The target is a HAD-IB family hydrolase from Photobacterium phosphoreum: MKGGVLKRNLAIFDFCETLVSKQTADDFVYFYLSSNNKVFKKIVFKSLKSKFISILSRLNIYKPSKSTYLMLLKGEKREDLNAVGRIYAEELIREYLCQNLFNVLKSHSDNGDEIVILSGGYDLYLKYCWPNLIDNIICTKISFSDDLCDGSIQGLDCLGYNKITLLNKVICNDLSIYKETYFYTDHVSDLPLLSIVSNPVVVNTNRSNLWAKERGFKIVEQK

The starting design is an 86-residue minibinder: DEFEKFIKKQVKDDPDFRKLMRVFLKEVLKDNPEDLAAAEKNPKKYLEPGKDLFYEIAKAAGNEKLKKSVDDFTEEDFKEELKKLR

Predicted starting complex, target first:
């Protein structure tokens, strides 16, 4: 009897601008507010795009952040957020799928590779994306108290260096247990993880990729 | 420009929060009559998330006078400013 587990490949995918052609975290907030007729919170959401706020941003006084938008979900029921999260995930896949990158994911899955999504998107909708294909979803989690969203994240926001911290907690600190490792992303903030996988891949989007070309990373088309 | 100088003064220096709120509401609501009507009909529901936004702005600007002005701004103050948008 063979005594060991055969080494698998590991394929890690960013979500926004990699598997779907959309920034999703703030968009989900608006989608929820619209779906649940939260008229007053929608007005505040729209105001974050106002000339008033853009002036504050130009002056380096104030810029809305991810937490600013998330605060608009404060007091919303877990049950309602989950229901809308399912619908949002279905719309993302139907309307915004990056077919080329999804075909790459499917190819890894057909090879028996371990498939991971590593994203600053929210667990509320990401957990409904391809549950039979994805082995682990590592993402930003929404905080709840007594089944009401408290307007904050639980633990770490899955961005920048936090992506590596969260990956290490769920998978392992030692990528050498895998035969080959792949990471697909479009954003320069992911350089640390791109630098340690055996097959770094940068997705060509409307965003500048000169940083990737200068470093000799493999570049693939989003669509 | 004069609009930008006004906003900067209100947020960084010595706020006149009623003027600041008037300017903000004018930009957000003036050309949106359905939204204005909704805010007039139930002002508390709009005011609460609006205050949360201005608390964030005051914190980012490091302006304790602005923060106190947000705290002191009442539902009645808000109703008065909404009437001025008609």
């Amino acid at each position: 009897m063979k005594g060991g587990v055969l080494k698998r490949n590991l394929a890690i995918f960013d979500f926004c601008e990699t598997l779907v052609s959309k920034q999703t975290a703030d968009d989900f907030v608006y989608f929820y507010l619209s779906s649940n007729n939260k008229v007053f919170k929608k007005i505040v959401f729209k105001s974050l795009k106002s000339k008033f706020i853009s002036i504050l941003s130009r002056l380096n006084i104030y810029k809305p952040s991810k937490s600013t938008y998330l605060m608009l979900l404060k007091g919303e029921k877990r049950e309602d957020l989950n229901a809308v999260g399912r619908i949002y995930a279905e719309e993302l896949i139907r309307e915004y799928l990056c077919q080329n990158l999804f075909n790459v994911l499917k190819s890894h899955s057909d090879n028996g590779d371990e498939i991971v999504i590593l994203s600053g998107g929210y667990d509320l909708y990401l957990k409904y994306c391809w549950p039979n294909l994805i082995d682990n979803i590592i993402c930003t989690k929404i905080s709840f108290s007594d089944d009401l969203c408290d307007g904050s994240i639980q633990g770490l926001d899955c961005l920048g260096y936090n992506k590596i911290t969260l990956l290490n907690k769920v998978i392992c600190n030692d990528l050498s247990i895998y035969k080959e490792t792949y990471f697909y992303t479009d954003h320069v903030s992911d350089l640390p993880l791109l630098s340690i996988v055996s097959n770094p891949v940068v997705v060509n989007t409307n965003r500048s990729n000169l940083w990737a070309k200068e470093r000799g990373f493999k570049i693939v088309e989003q669509k | 420009d004069e609009f930008e100088k006004f906003i900067k003064k209100q947020v960084k220096d010595d706020p006149d929060f009623r003027k600041l709120m008037r300017v903000f509401l004018k930009e957000v609501l003036k050309d949106n009559p359905e939204d204005l009507a909704a805010a007039e009909k139930n002002p508390k529901k709009y005011l609460e998330p609006g205050k949360d936004l201005f608390y964030e702005i005051a914190k980012a600007a490091g302006n304790e006078k602005l923060k106190k002005s947000v705290d002191d701004f009442t539902e009645e103050d808000f109703k008065e400013e909404l009437k001025k948008l008609r």

The binder sits on a largely hydrophobic, helical patch. Its first helix covers the target's I55, L56 and L59, its second meets S47 through F52, and its fourth runs from F40 to Y62 and T68. All structures and binding changes here come from computer predictions, not experiments. Each round modifies the binder and is compared with the working design, the best one so far.

## Round 1

What does E27D/E56H do to the starting design?

Prediction: The pair is neutral and is not kept. In helix 2, D27 retains the glutamate's hydrogen bonds to the target backbone at K51 and F52, adding one to S50. In helix 4, H56 gives up hydrogen bonds to the target's Y62 and T68 but rests against Y62 and M71. Gains and losses may cancel.

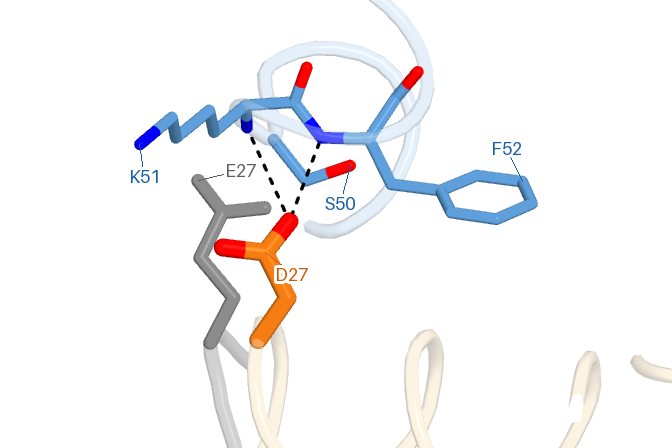
E27D beside target S50, K51 and F52, with the old side chain gray, the new one orange and target residues blue. Throughout, dashed lines are the polar contacts of just the one model drawn; only those that persist from model to model count as bonds in the text.

## Round 2

How does P49E/L53K in helix 4 fare?

Prediction: The effect is strongly negative, so the starting design stays. P49 lay against the target's V44, and L53 against L48 and Y62. Now E49 meets K41, K53 meets V44, and the binder's E56 loses T68. Charged side chains probably suit this greasy surface poorly.

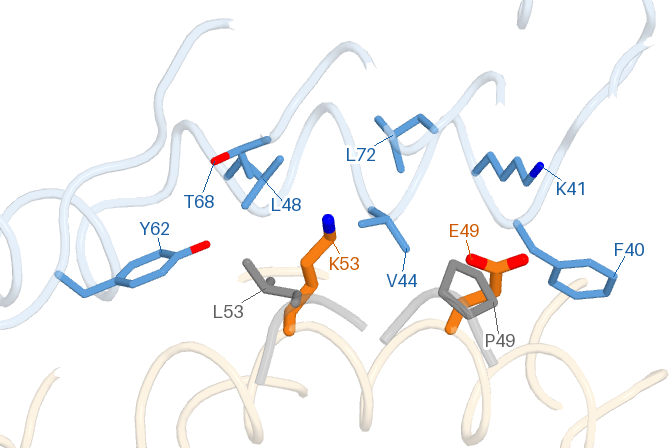
P49E/L53K with target K41, V44, L48 and Y62.

## Round 3

What follows from Y46W/G50E, also in helix 4?

Prediction: No real change results, and neither substitution is kept. W46 covers the target's F40 and I43 as tyrosine did, but loses V44. E50 forms a hydrogen bond to the target's S47 that glycine lacked, perhaps offset by the binder's E56 parting from T68.

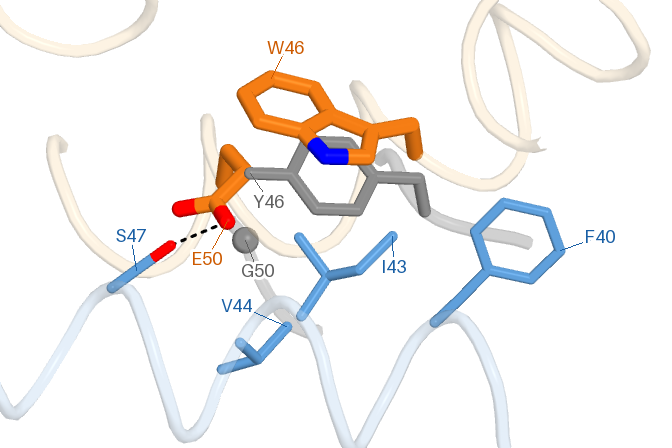
Y46W/G50E with target F40, I43, V44 and S47.

## Round 4

What if two aromatics change, with F24Y/Y46F?

Prediction: This is beneficial and becomes the working design. Y24 in helix 2 keeps its ring against the target's S47 and F52, and its hydroxyl adds a hydrogen bond to S47. F46 loses V44 but still covers the target's F40 and I43, nonpolar partners that need no hydroxyl. Either substitution could be responsible.

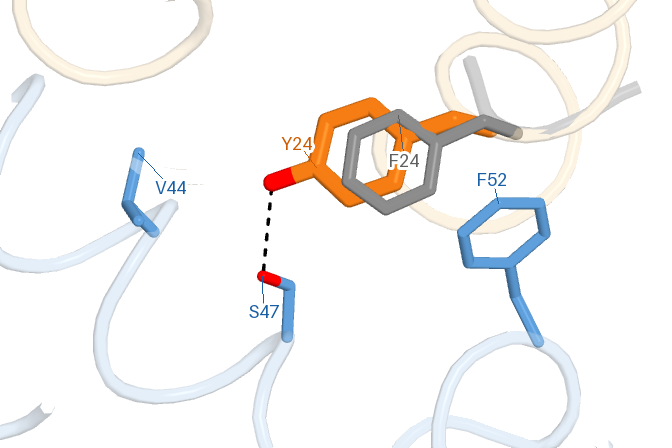
F24Y with target V44, S47 and F52.

## Round 5

How does N42D/E56D compare?

Prediction: It is neutral, leaving the working design unchanged. Loop residue 42 touches the target's F40 either way. The shorter D56 keeps the hydrogen bond to the target's Y62 and trades T68 for contact with M71. As in round 1, the bond to T68 appears replaceable.

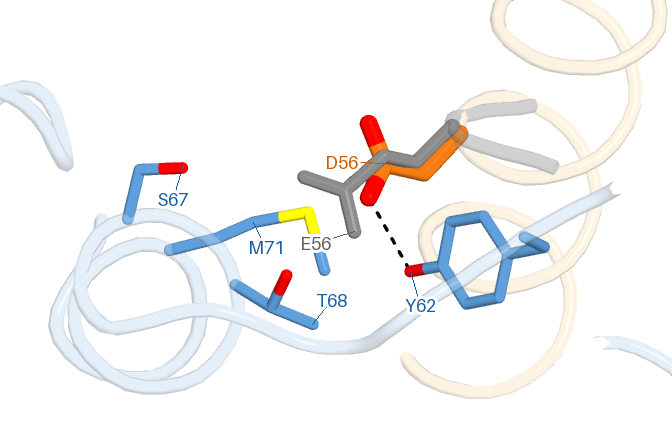
E56D with target Y62, T68 and M71.

## Round 6

What is the effect of F46W/G50M?

Prediction: The effect is positive, and both substitutions join Y24 in the working design. The larger W46 extends coverage from the target's F40 and I43 to V39, while the binder's V28 gains I43 and S47. M50 only grazes the target's I43 and V44. Tryptophan was part of a neutral pair in round 3, so its value may depend on neighbors such as Y24 and M50.

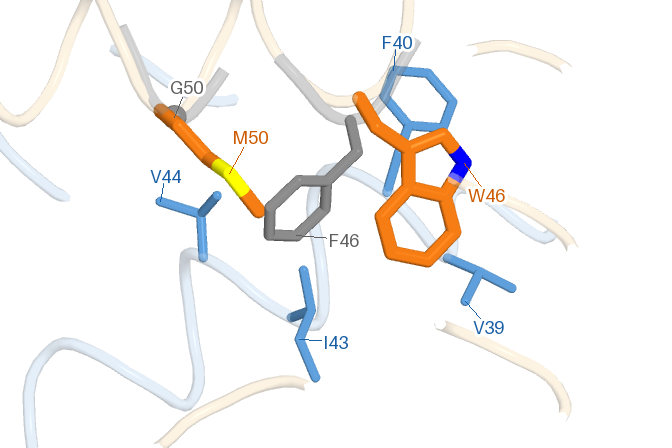
F46W/G50M with target V39, F40, I43 and V44.

## Round 7

What happens with K45R/A61V in helix 4?

Prediction: The pair is deleterious and is dropped. R45 leans on the target's F40 as lysine did, and V61, like alanine, hardly reaches the target's I61. These contacts explain little, but the binder's I7 and V11 both lose L56, suggesting a disturbed hydrophobic fit.

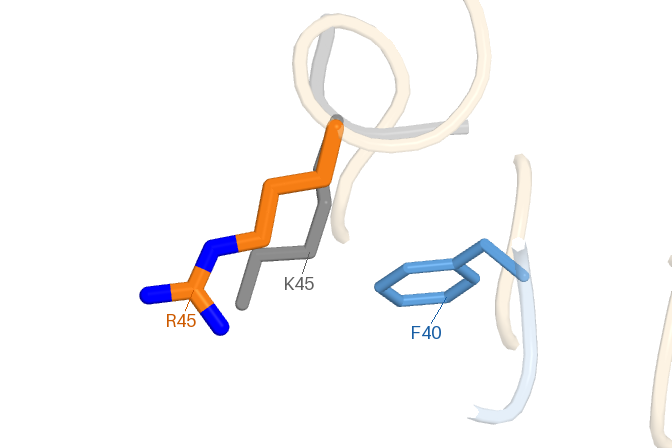
K45R beside target F40.

## Round 8

Where does E4R/F54N lead?

Prediction: It is strongly deleterious, and the working design stands. In helix 1, R4 loses glutamate's salt bridge to the target's R58 and places like charges near each other. In helix 4, the small, polar N54 scarcely reaches the target's F52, which phenylalanine lay against. Both changes plausibly contribute.

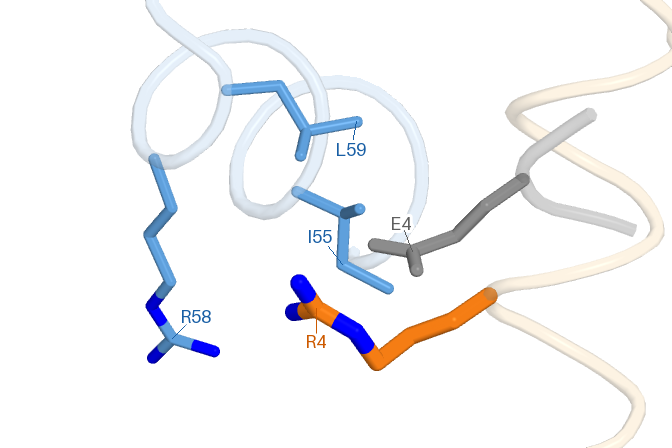
E4R with target I55, R58 and L59.

## Round 9

How about F3I/E56T?

Prediction: A large negative effect rules the pair out. I3 in helix 1 only brushes the target's I55, where phenylalanine made firm contact. T56 still hydrogen-bonds to the target's Y62 but no longer lies against it, and loses T68. Both side chains may be too short, and branching near the backbone can also weaken a helix.

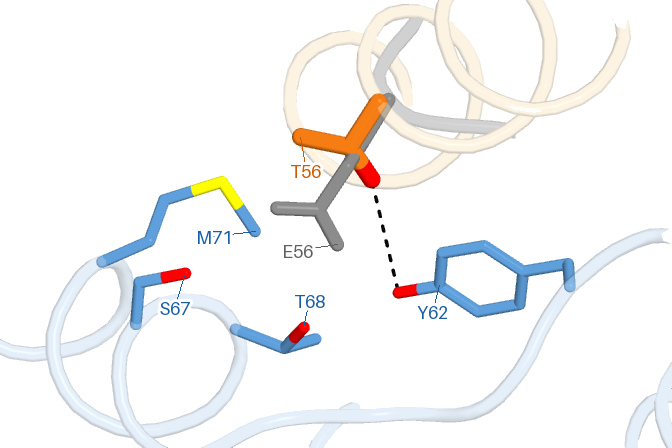
E56T with target Y62, T68 and M71.

## Round 10

What does V28L/E56I bring?

Prediction: It too is strongly deleterious and is set aside. L28 in helix 2 keeps the target's S47 but loses I43. I56 touches the target's Y62 but cannot form glutamate's hydrogen bonds. Unlike the tolerated histidine and aspartate, neither isoleucine nor threonine picks up M71, which may matter, although their partner substitutions cloud the comparison.

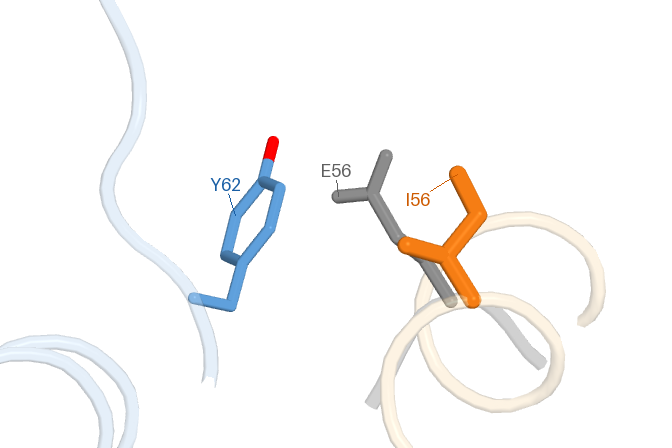
E56I beside target Y62, with the old binder laid onto the new pose.

## Round 11

How does the design respond to D35L/M50H?

Prediction: The effect is large and negative, so neither is kept. L35 in helix 3 meets the target's I43, which aspartate only skimmed. H50 contacts the target's V44 and hydrogen-bonds to S47, going beyond methionine's light touch. However, the binder's V28 loses I43 and W46 loses V39, so the new contacts may displace more useful ones.

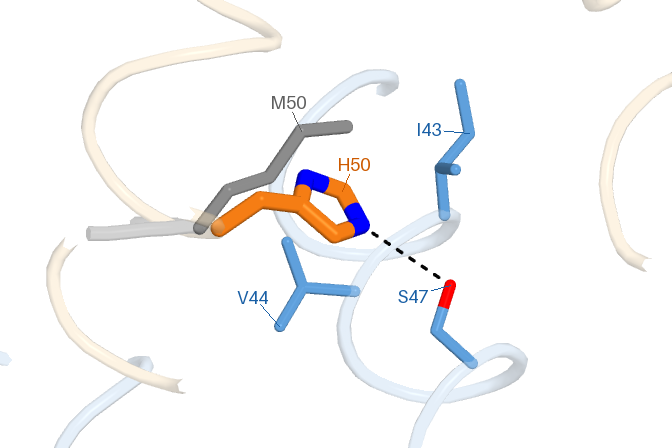
M50H with target I43, V44 and S47.

## Round 12

What comes of D14N/Y24L?

Prediction: The pair is discarded as strongly deleterious. Loop residue 14 has no stable target contact in either form. L24 still touches the target's S47 and F52, but lacks the aromatic ring and the hydrogen bond to S47. That makes position 24 the likelier cause, though an indirect effect of N14 is possible.

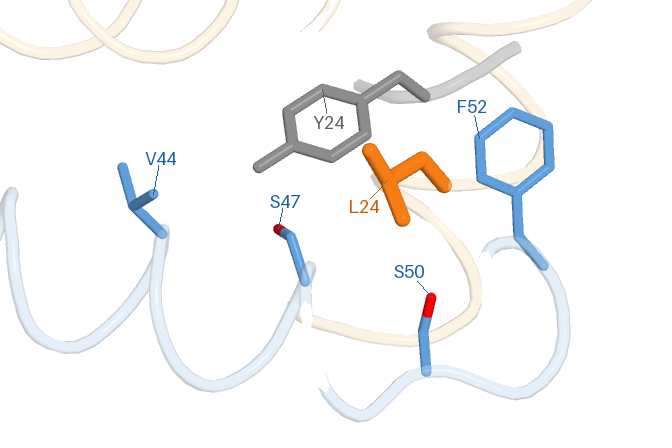
Y24L with target S47, S50 and F52.

## Round 13

What if side-chain bulk moves, with V28G/A38I?

Prediction: The effect is sharply negative, and the working design holds. I38 in helix 3 reaches the target's V39, F40 and I43, which alanine did not, but G28 gives up valine's contacts with I43 and S47. The binder's E27 also loses its hydrogen bonds to the backbone of K51 and F52. Flexible glycine may loosen helix 2.

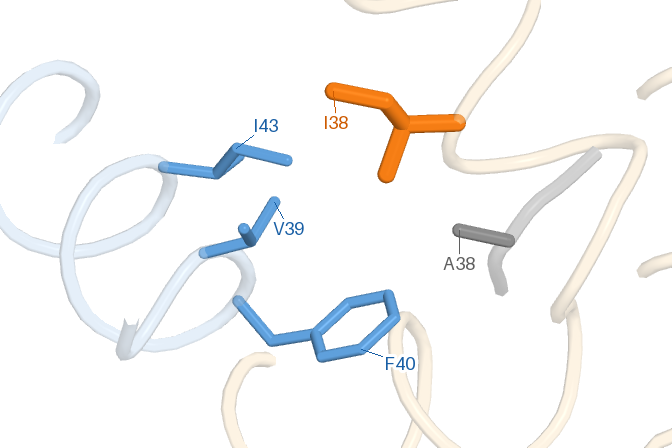
A38I with target V39, F40 and I43.

## Round 14

How does K45I/I57Q in helix 4 turn out?

Prediction: It is strongly deleterious and is not adopted. I45 keeps lysine's contact with the target's F40. Q57 leaves isoleucine's place against the target's L56 and Y62 to touch I61, and the binder shifts, with I7 and V11 also losing L56. A polar amide is probably a poor fit among these hydrophobic residues.

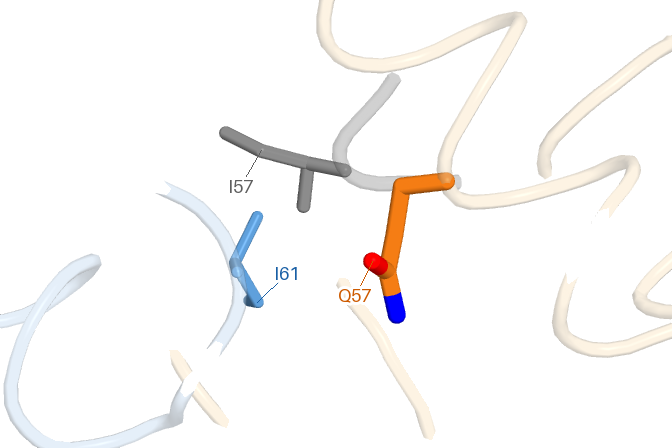
I57Q beside target I61, with the old binder laid onto the new pose.

## Round 15

What is the result of E4R/Y24F?

Prediction: A large negative effect leaves the working design in place. R4 lies along the target's I55 and L59, again without the salt bridge to R58. F24 keeps its ring contacts but loses the hydrogen bond to the target's S47. This fits rounds 4, 8 and 12 in suggesting that these polar interactions matter, without separating their contributions.

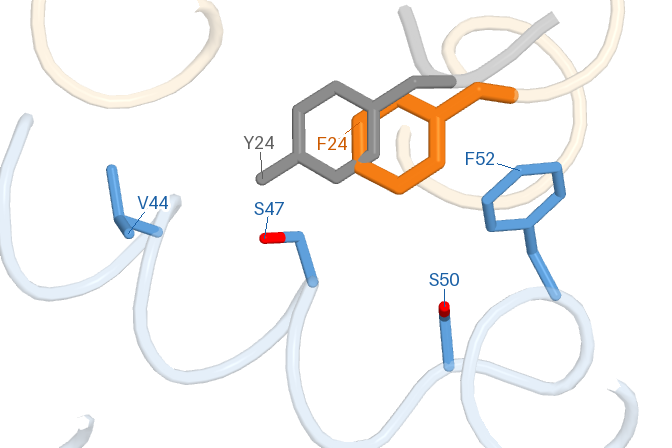
Y24F with target S47, S50 and F52.

## Round 16

What does E27D/D52N do?

Prediction: The pair is deleterious and is left out. D27 again keeps the hydrogen bonds to the target backbone and adds one to S50. In helix 4, N52 loses aspartate's salt bridge to the target's K74 and its contact with M71. Since E27D belonged to a neutral pair in round 1, the lost charge is the likelier cause, though the surrounding design differs.

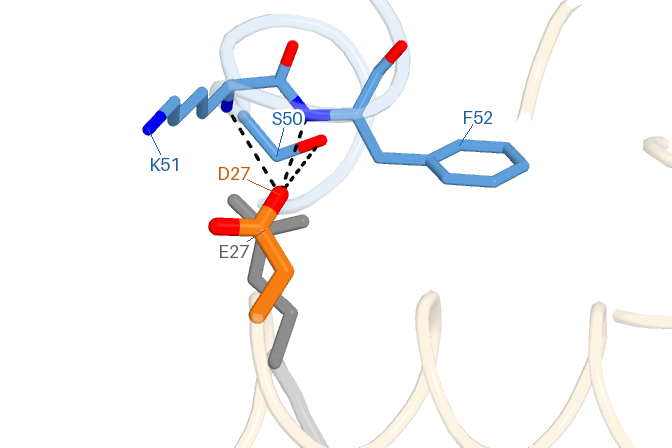
E27D with target S50, K51 and F52.

## What the predictions favor

The best design comes from round 6 and carries F24Y/Y46W/G50M relative to the start: DEFEKFIKKQVKDDPDFRKLMRVYLKEVLKDNPEDLAAAEKNPKKWLEPMKDLFYEIAKAAGNEKLKKSVDDFTEEDFKEELKKLR

Its modelled interface is confident, and it is predicted to bind far better than the starting design.

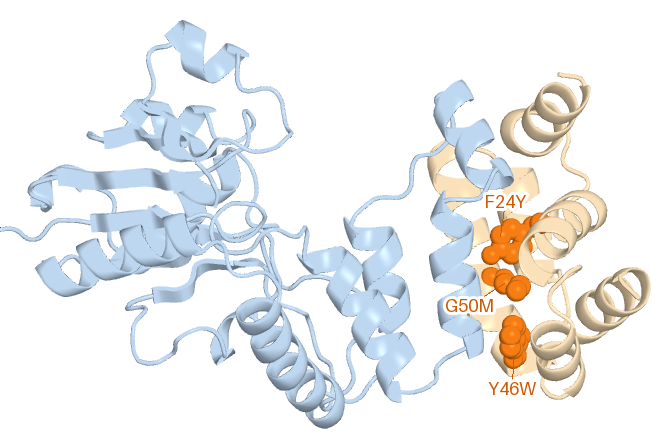
The final complex, with the target pale blue, the binder pale orange and side chains that differ from the start as orange spheres.

Every round pairs two substitutions, so preferences at single positions are inferences. The predictions favor broad hydrophobic coverage. The binder's F3, I7, V11, L20, F54 and I57 cover the target's F52, I55 and L56, while P49 and L53 cover V44 and L48. A large aromatic at binder position 46 suits the target's V39, F40 and I43, with methionine at 50 and a compact valine at 28 nearby.

Polar groups are favored where they have specific partners. The binder's Y24 hydrogen-bonds to the target's S47, and an acid at 27 engages the backbone of K51 and F52. The binder's E4 and D52 pair with the target's R58 and K74. Position 56 accepts glutamate, aspartate or histidine against the target's Y62.

The predictions argue against charged or polar replacements at binder positions 49, 53, 54 and 57, arginine at 4, glycine at 28, and threonine or isoleucine at 56. They also caution against adding contacts at the expense of those already in place.